# Fitting a nanobody to a methionine-rich surface

The site on this putative zinc ribbon domain-containing protein poses a mixed chemical problem. Flexible methionines and aromatic rings lie among glutamates and polar loops, so a binder must cover greasy surface without stranding groups that need water or a hydrogen-bond partner. All structures and binding effects here are computed predictions, not measurements.

Target: MIFMENFENQKFCQSCAMPMTEELYGTNADGSKNDEYCIYCFKDGEFTSDMTMEEMMNFCIEKMVEVHPEMDKEEASKMMNEVFPMLKRWAKD

Starting nanobody: EVQLVESGGGVVQPGRSLRLSCAASGFTIGHYTMHWVRQAPGKGLEWIGYIFWNGVLNYNPSLKSLVTISRDDSTNTLYLQMNSLRAEDTAIYYCARSSWNSSIRRGSRVYFDSWGKGTLVTVSS

A model of the two together, with the target as the first chain:
């Protein structure tokens, strides 16, 4: 079992769990780029929707099953539930 | 049983191209984040890039112009295409699996729960 530290160029949207390149970074209120949220989730210092964690997670589950038809929704749901509570937008405390 | 087996290494002249393969068994590679990592003689590990479950790619910026990662879900195989090889690309190349939920915040560790044994690439005149 092996790990790598300091993956500084590894950016994942803390709202929808999708990877980001610099072109996909969201924007802060002052127009600067935000490297914690993607442009689809975060613009001008605000989230683009008031979706709940469950709603966002269900959207991602549907996309995962669409991309991988061999995966049933229960498997996709289990995978998403391992992650979404840990994302900054959704994490408690 | 989870297994990753790299192949396609060998001796190659500078400036040439080489395609590495990673055959996976015991799991579906598209359900995980799959990575390529290399280790040059006497050096630490260098991350090359990954492919995410939805096909999104991310590369080490210093290598981005030289490498291409792809995945064939029908054969459960990960590939690394390397072009314009240089002597400094001599290394053991590994494929590695992480959960799709590895490191999501800056500064977090990426956790590889499975590695292959590697395939040696030697770039020499």
């Amino acid at each position: 079992m092996i790990f790598m530290e300091n993956f500084e160029n590894q950016k994942f949207c803390q709202s929808c769990a999708m990877p980001m390149t610099e072109e996909l970074y969201g924007t802060n209120a002052d127009g600067s780029k935000n490297d914690e949220y993607c442009i689809y989730c975060f613009k001008d210092g605000e989230f683009t929707s008031d979706m709940t964690m469950e709603e966002m997670m269900n959207f991602c589950i549907e996309k995962m099953v669409e991309v991988h038809p061999e995966m049933d929704k229960e498997e996709a749901s289990k995978m998403m539930n391992e992650v979404f509570p840990m994302l900054k937008r959704w994490a408690k405390d | 049983e989870v297994q990753l087996v790299e192949s396609g290494g060998g001796v190659v002249q500078p400036g040439r191209s080489l395609r590495l393969s990673c055959a996976a068994s015991g799991f579906t590679i598209g359900h995980y984040t799959m990575h390529w990592v290399r280790q040059a003689p006497g050096k630490g590990l260098e991350w090359i890039g990954y492919i995410f479950w939805n096909g999104v790619l991310n590369y080490n910026p210093s290598l981005k112009s030289l490498v291409t990662i792809s995945r064939d879900d029908s054969t459960n195989t990960l590939y690394l295409q390397m072009n314009s090889l240089r002597a400094e690309d001599t290394a053991i190349y590994y494929c590695a699996r992480s959960s799709w939920n590895s490191s999501i915040r800056r500064g977090s560790r990426v956790y590889f729960d499975s590695w292959g044994k590697g395939t040696l690439v030697t770039v020499s005149s």

Numbering is sequential along each chain and follows no antibody scheme. Each trial mutates the parent, the best nanobody so far.

## Trial 1: G30A, Y111P

For G to A at position 30 and Y to P at 111, the model expects binding to fall. The parent's G30 backbone, in CDR1, hydrogen-bonds to target H68, while Y111 in CDR3 lies against target M1 and F3. The variant cannot be placed reliably, leaving the cause open.

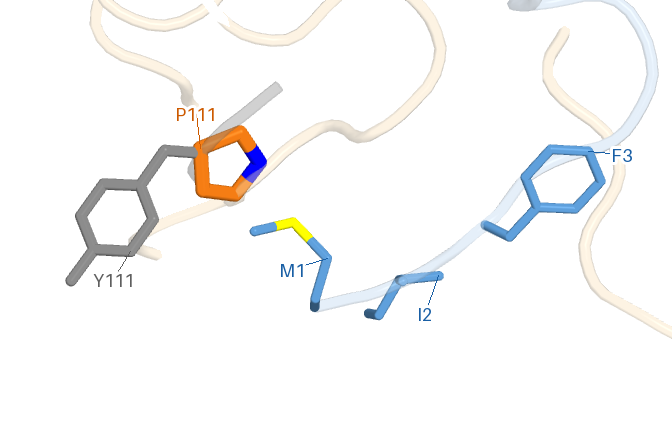
Y111P near target M1, I2 and F3, with the old side chain gray, the new orange and target residues blue. Only one of the repeated predictions is pictured each time, with dashes for its possible hydrogen bonds; the discussion ignores those that don't recur across predictions.

## Trial 2: N58S, S108G, Y111I

The predicted outcome of N to S at position 58, S to G at 108 and Y to I at 111 is a gain in binding. S58 in CDR2 hydrogen-bonds to target Q10 and G108 grazes target F7, although I111 packs less than tyrosine did. All three carry forward, their contributions unresolved.

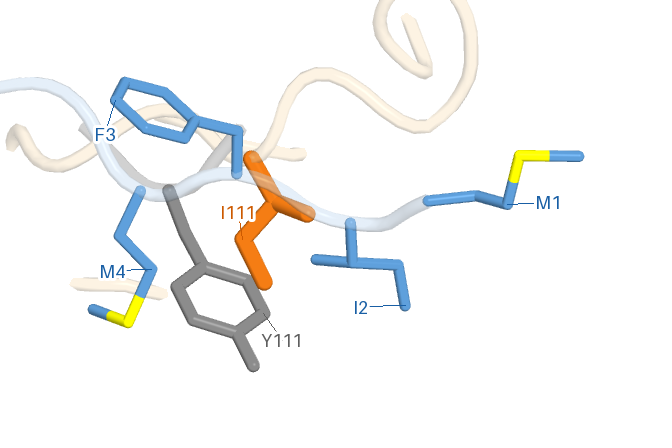
Y111I beside target M1, I2, F3 and M4.

## Trial 3: S99N, V110M, D113F

All told, the variant with S to N at position 99, V to M at 110 and D to F at 113 is predicted to bind more weakly. M110 meets target F7 as valine did, N99 loses a glancing contact with target M79, and F113 only brushes target M1. The added bulk apparently buys little.

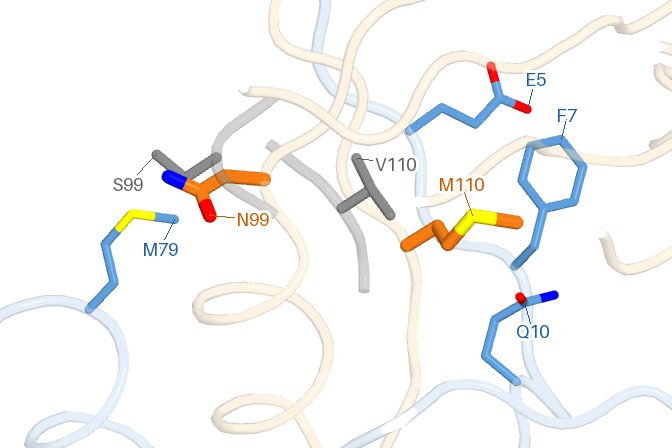
V110M and S99N with target E5, F7, Q10 and M79.

## Trial 4: G30S, W100F, I111N

For predicted binding, G to S at position 30, W to F at 100 and I to N at 111 are very harmful together. No dependable complex emerges. The parent's W100 spans target M64, M79 and M80, which a smaller ring may cover poorly, but either other mutation could be responsible.

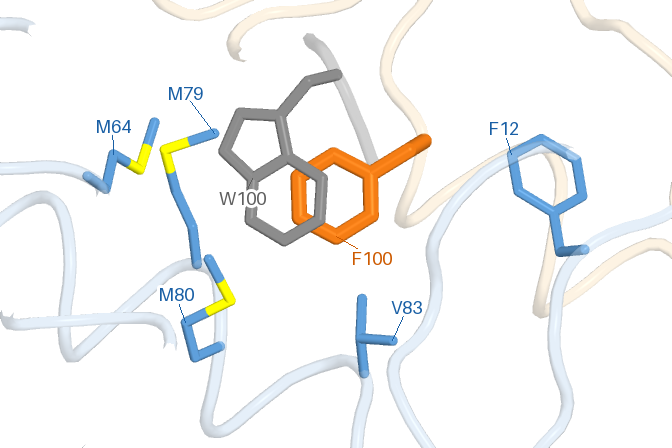
W100F among target F12, M64, M79, M80 and V83.

## Trial 5: Y50V, G108Y, V110L

For Y to V at position 50, G to Y at 108 and V to L at 110, the model expects binding to fall sharply. V50 gives up target Q10, while Y108 reaches target E8 and L110 adds target M4. Binder W53 and W100 lose helix contacts, suggesting that the new packing displaces the old.

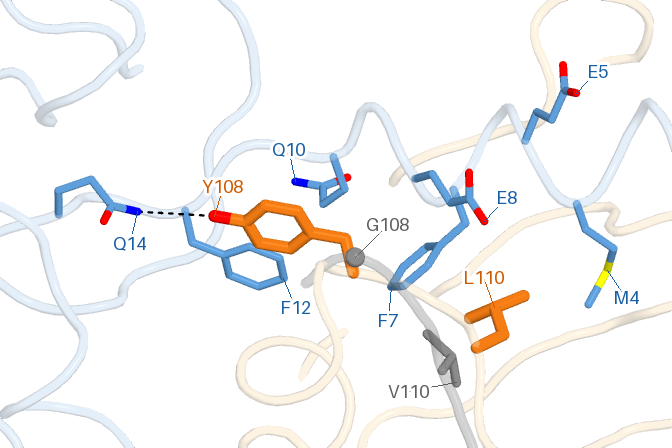
V110L and G108Y near target M4, F7 and E8.

## Trial 6: G30Q, V110N, F112M

The computed outcome of G to Q at position 30, V to N at 110 and F to M at 112 is a large loss of binding. The pose is uncertain. Polar asparagine seems a poor partner for target F7, and the binder again lacks G30.

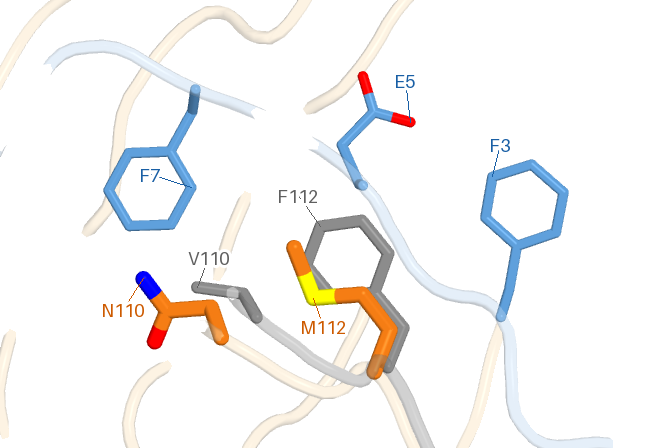
F112M and V110N, laid onto the parent's pose, near target F3, E5 and F7.

## Trial 7: I104L, R105K, S114D

All told, I to L at position 104, R to K at 105 and S to D at 114 give stronger predicted binding. L104 keeps target F12, A17 and V83 and adds L87, perhaps because leucine branches farther from the backbone. K105 preserves the salt bridge to target E82 and reaches M86, while binder D114 has no stable partner. This becomes the parent.

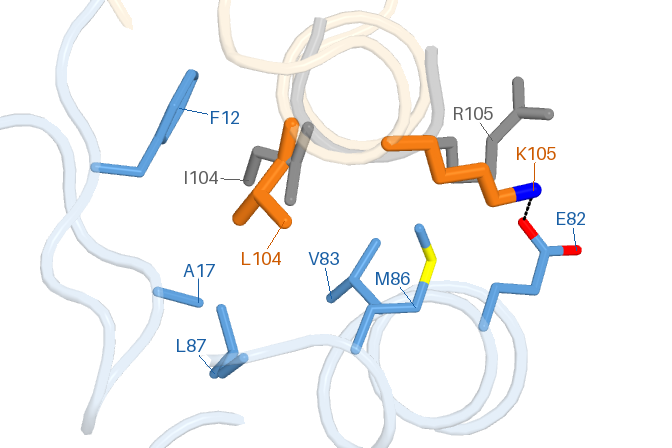
I104L and R105K with target F12, A17, E82, V83, M86 and L87.

## Trial 8: Y50F

For modelled binding, Y to F at position 50 is harmful. Tyrosine rests on target Q10; without its hydroxyl, the ring also meets target F7, F12 and P19. Meanwhile binder S103 loses its hydrogen bond to target Q10, and L104 leaves target A17, which may outweigh the extra packing.

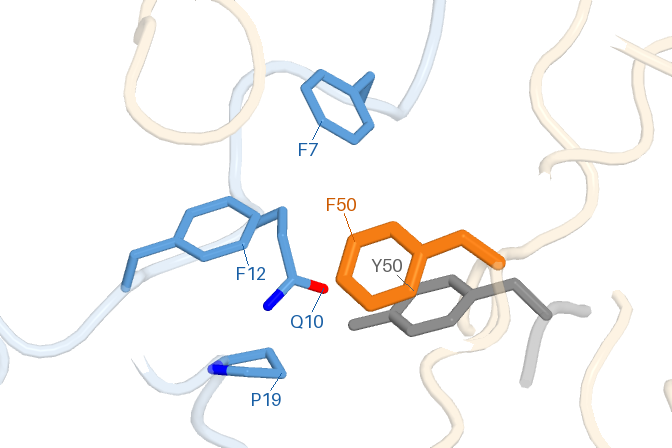
Y50F among target F7, Q10, F12 and P19.

## Trial 9: L104Q, G108S, F112V

For L to Q at position 104, G to S at 108 and F to V at 112, the model expects much weaker binding. Q104 only skims target F12, plausibly because an amide suits leucine's hydrophobic patch poorly. S108 loses the backbone hydrogen bond that glycine makes with target Q10, and V112 trades target M4 for F7.

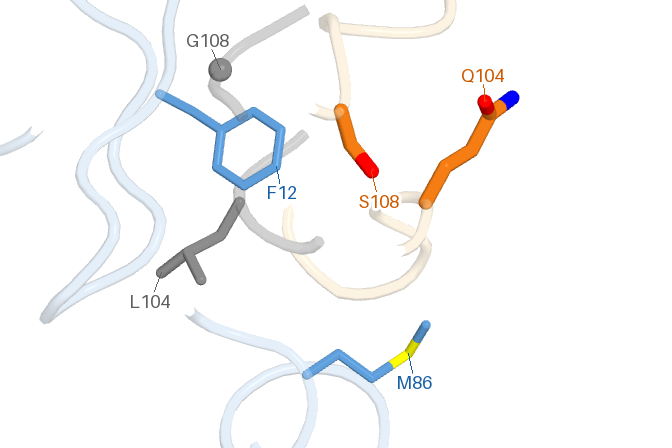
L104Q and G108S near target F12 and M86, with the parent laid onto the new pose.

## Trial 10: K105V

The predicted outcome of K to V at position 105 is a loss of binding. Lysine pairs with target E82 and lies along V83 and M86. The short, neutral valine finds no lasting contact here, apparently leaving those losses unpaid.

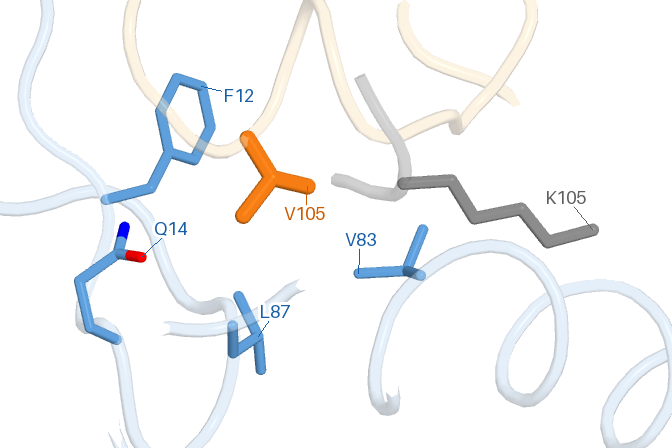
K105V near target F12, Q14, V83 and L87, with the parent laid onto the new pose.

## Trial 11: Y50N

All told, the variant with Y to N at position 50 is expected to bind more strongly. Asparagine only grazes target Q10, but binder S58 now packs against and hydrogen-bonds to that glutamine, and N54 reaches target P19. A smaller residue may let CDR2 settle better, despite losses elsewhere. N50 is kept.

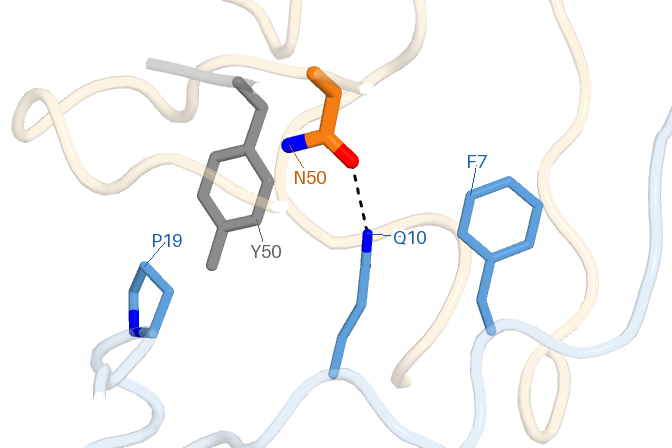
Y50N beside target F7, Q10 and P19.

## Trial 12: G30H

For predicted binding, G to H at position 30 is very harmful. The model finds no convincing placement, and this mutation stands alone. Glycine probably permits the close approach or backbone shape needed to hydrogen-bond with target H68.

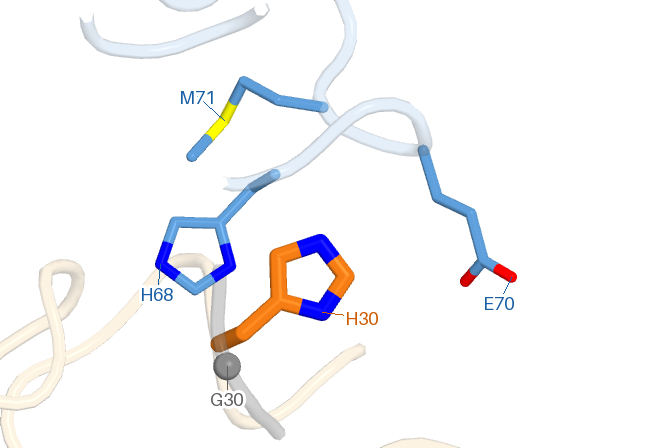
G30H near target H68, E70 and M71.

## Trial 13: S103D, K105V

For S to D at position 103 and K to V at 105, the model expects binding to rise. The salt bridge to target E82 goes again, but now valine finds target M86, and binder H31 regains a hydrogen bond to target E70. D103, like serine, makes only light contact. The contrast with trial 10 may reflect D103, N50 or both. The pair carries forward.

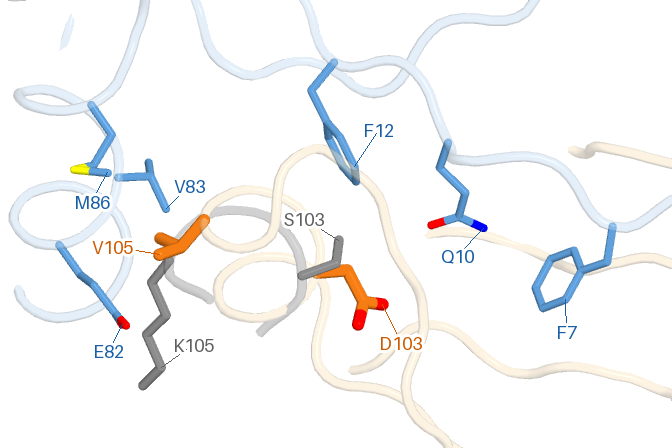
K105V and S103D with target Q10, F12, E82 and M86.

## Trial 14: S58Y, G107A, I111Y

The computed outcome of S to Y at position 58, G to A at 107 and I to Y at 111 is a large loss of binding. Y58 hydrogen-bonds to the target backbone at K11 and M20, and Y111 adds target F3. However, A107 loses glycine's light contacts, and binder K64 loses its salt bridge to target E23. The contacts do not readily explain so large a drop.

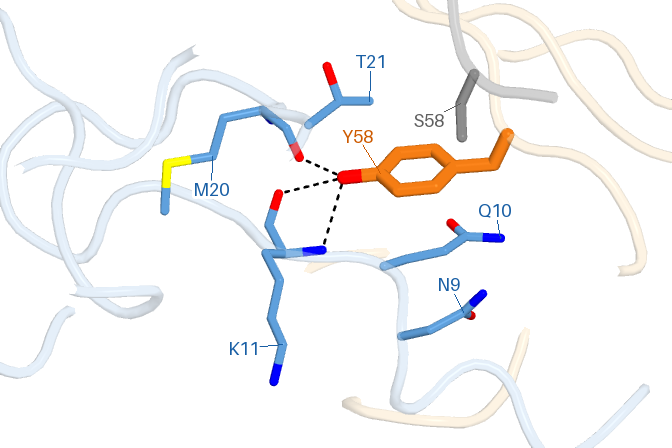
S58Y among target Q10, K11, M20 and T21.

## Trial 15: G30H, L57I

All told, G to H at position 30 with L to I at 57 gives far weaker predicted binding. The parent's L57 merely brushes target T21. The pose becomes unreliable, as with H30 alone, making histidine the likelier cause.

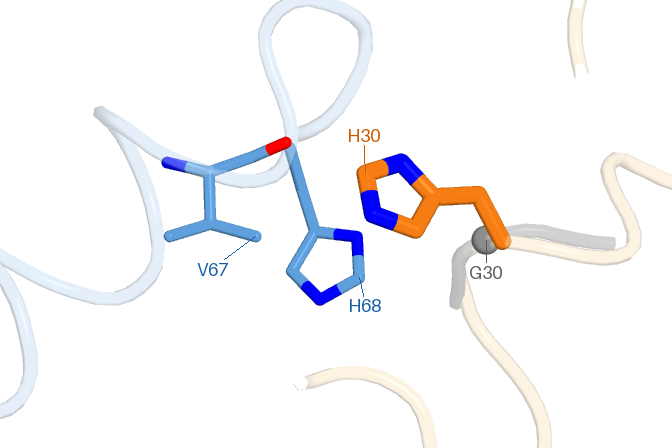
G30H beside target V67 and H68.

## Trial 16: G30Q, N50S, F112M

For modelled binding, G to Q at position 30, N to S at 50 and F to M at 112 are very harmful. In this parent, N50 hydrogen-bonds to target Q10 and F112 covers target M4 and F7. With G30 also gone and no trustworthy pose, the effects cannot be separated.

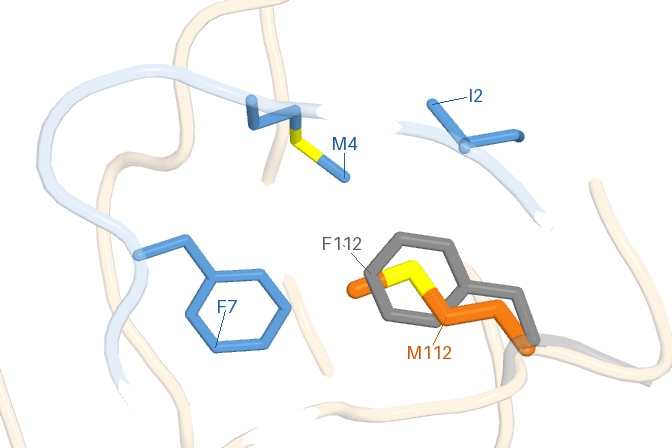
F112M, laid onto the parent's pose, near target I2, M4 and F7.

## Trial 17: N101L, G108N, I111S

For N to L at position 101, G to N at 108 and I to S at 111, the model expects binding to fall steeply. No clear pose results. Leucine cannot reproduce asparagine's hydrogen bond to target E82, N108 may disturb the backbone pairing with target Q10, and serine offers target M1 little to pack against.

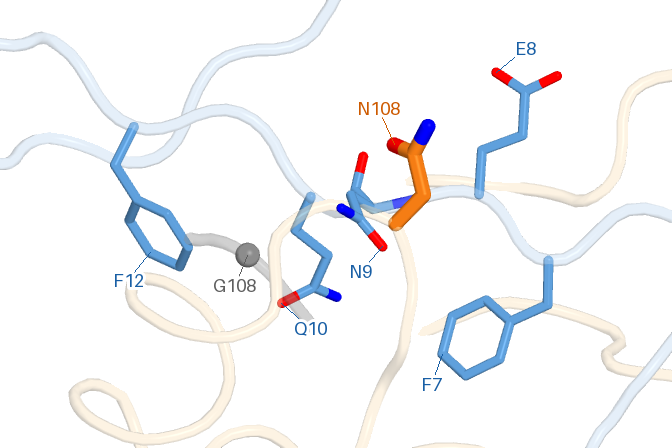
G108N, laid onto the parent's pose, near target F7, E8, N9 and Q10.

## Trial 18: H31K, W53I, N101F

The predicted outcome of H to K at position 31, W to I at 53 and N to F at 101 is a severe loss of binding. The parent's residues hydrogen-bond to target E70, H68 and E82 respectively, and W53 also covers target M64 and V67. Disturbing all three may explain why the variant lacks a credible pose.

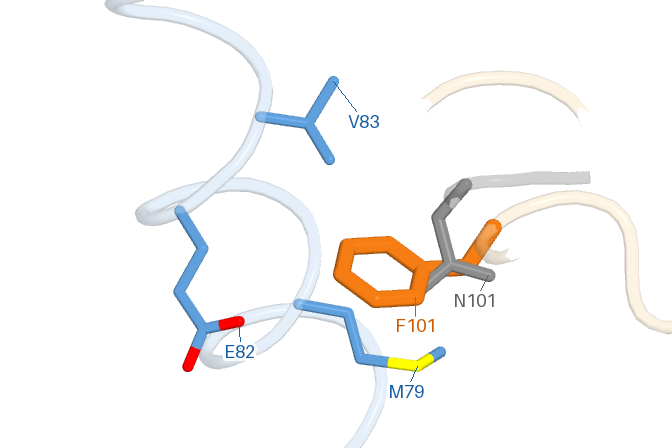
N101F beside target M79, E82 and V83.

## Trial 19: L104I, G108K, R109H

All told, L to I at position 104, G to K at 108 and R to H at 109 give much weaker predicted binding. I104 loses target A17 and L87, and K108 loses the backbone bond to target Q10. New packing of H109 against target E5 apparently cannot compensate.

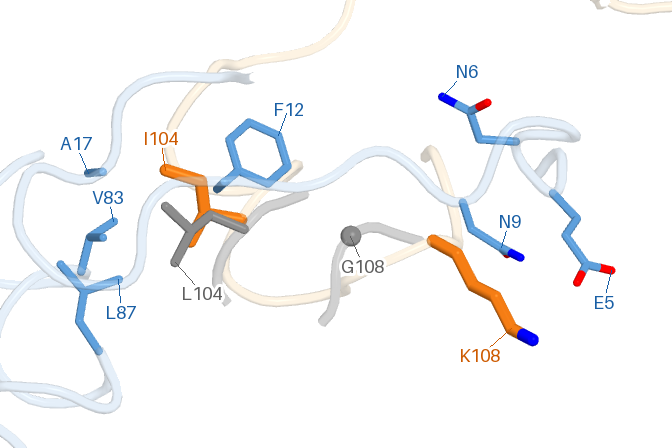
L104I and G108K with target E5, N6, F12, A17, V83 and L87.

## The final design

The trial 13 design is the best overall, with far better predicted binding than the start and a confidently modelled interface. It carries Y50N, N58S, S103D, I104L, R105V, S108G, Y111I and S114D.

Final nanobody: EVQLVESGGGVVQPGRSLRLSCAASGFTIGHYTMHWVRQAPGKGLEWIGNIFWNGVLSYNPSLKSLVTISRDDSTNTLYLQMNSLRAEDTAIYYCARSSWNSDLVRGGRVIFDDWGKGTLVTVSS

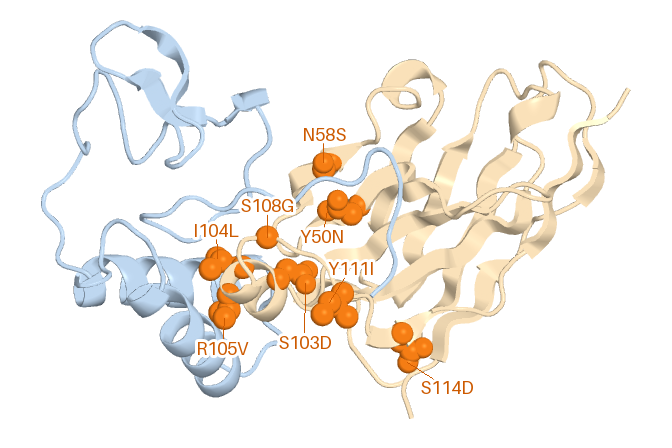
The final complex, with the target pale blue, the binder pale orange and side chains that differ from the start as orange spheres.

## What this target wants

The predictions favor a hydrophobic CDR3 core: a broad W100 over target F12, M64, M79, M80 and V83, with L104 reaching target A17 and L87. Binder W53 covers target M64 and V67, while F112 and nonpolar framework residues hold the target's N-terminal segment. Around these, they favor hydrogen-bonding side chains: binder H31 for target E70, N101 for target E82, and a compact N50, in preference to a ring, for target Q10. Position 105 depends on context, with valine favored only in the design where it reaches target M86.

The clearest thing to avoid is a side chain at binder position 30, where every replacement accompanies an unreliable pose, though only histidine is tested alone. Replacing G108, making 104 polar or making 101 hydrophobic also fares badly, always alongside other mutations. Added bulk deserves caution too, since its new contacts often come with losses elsewhere and weaker predicted binding.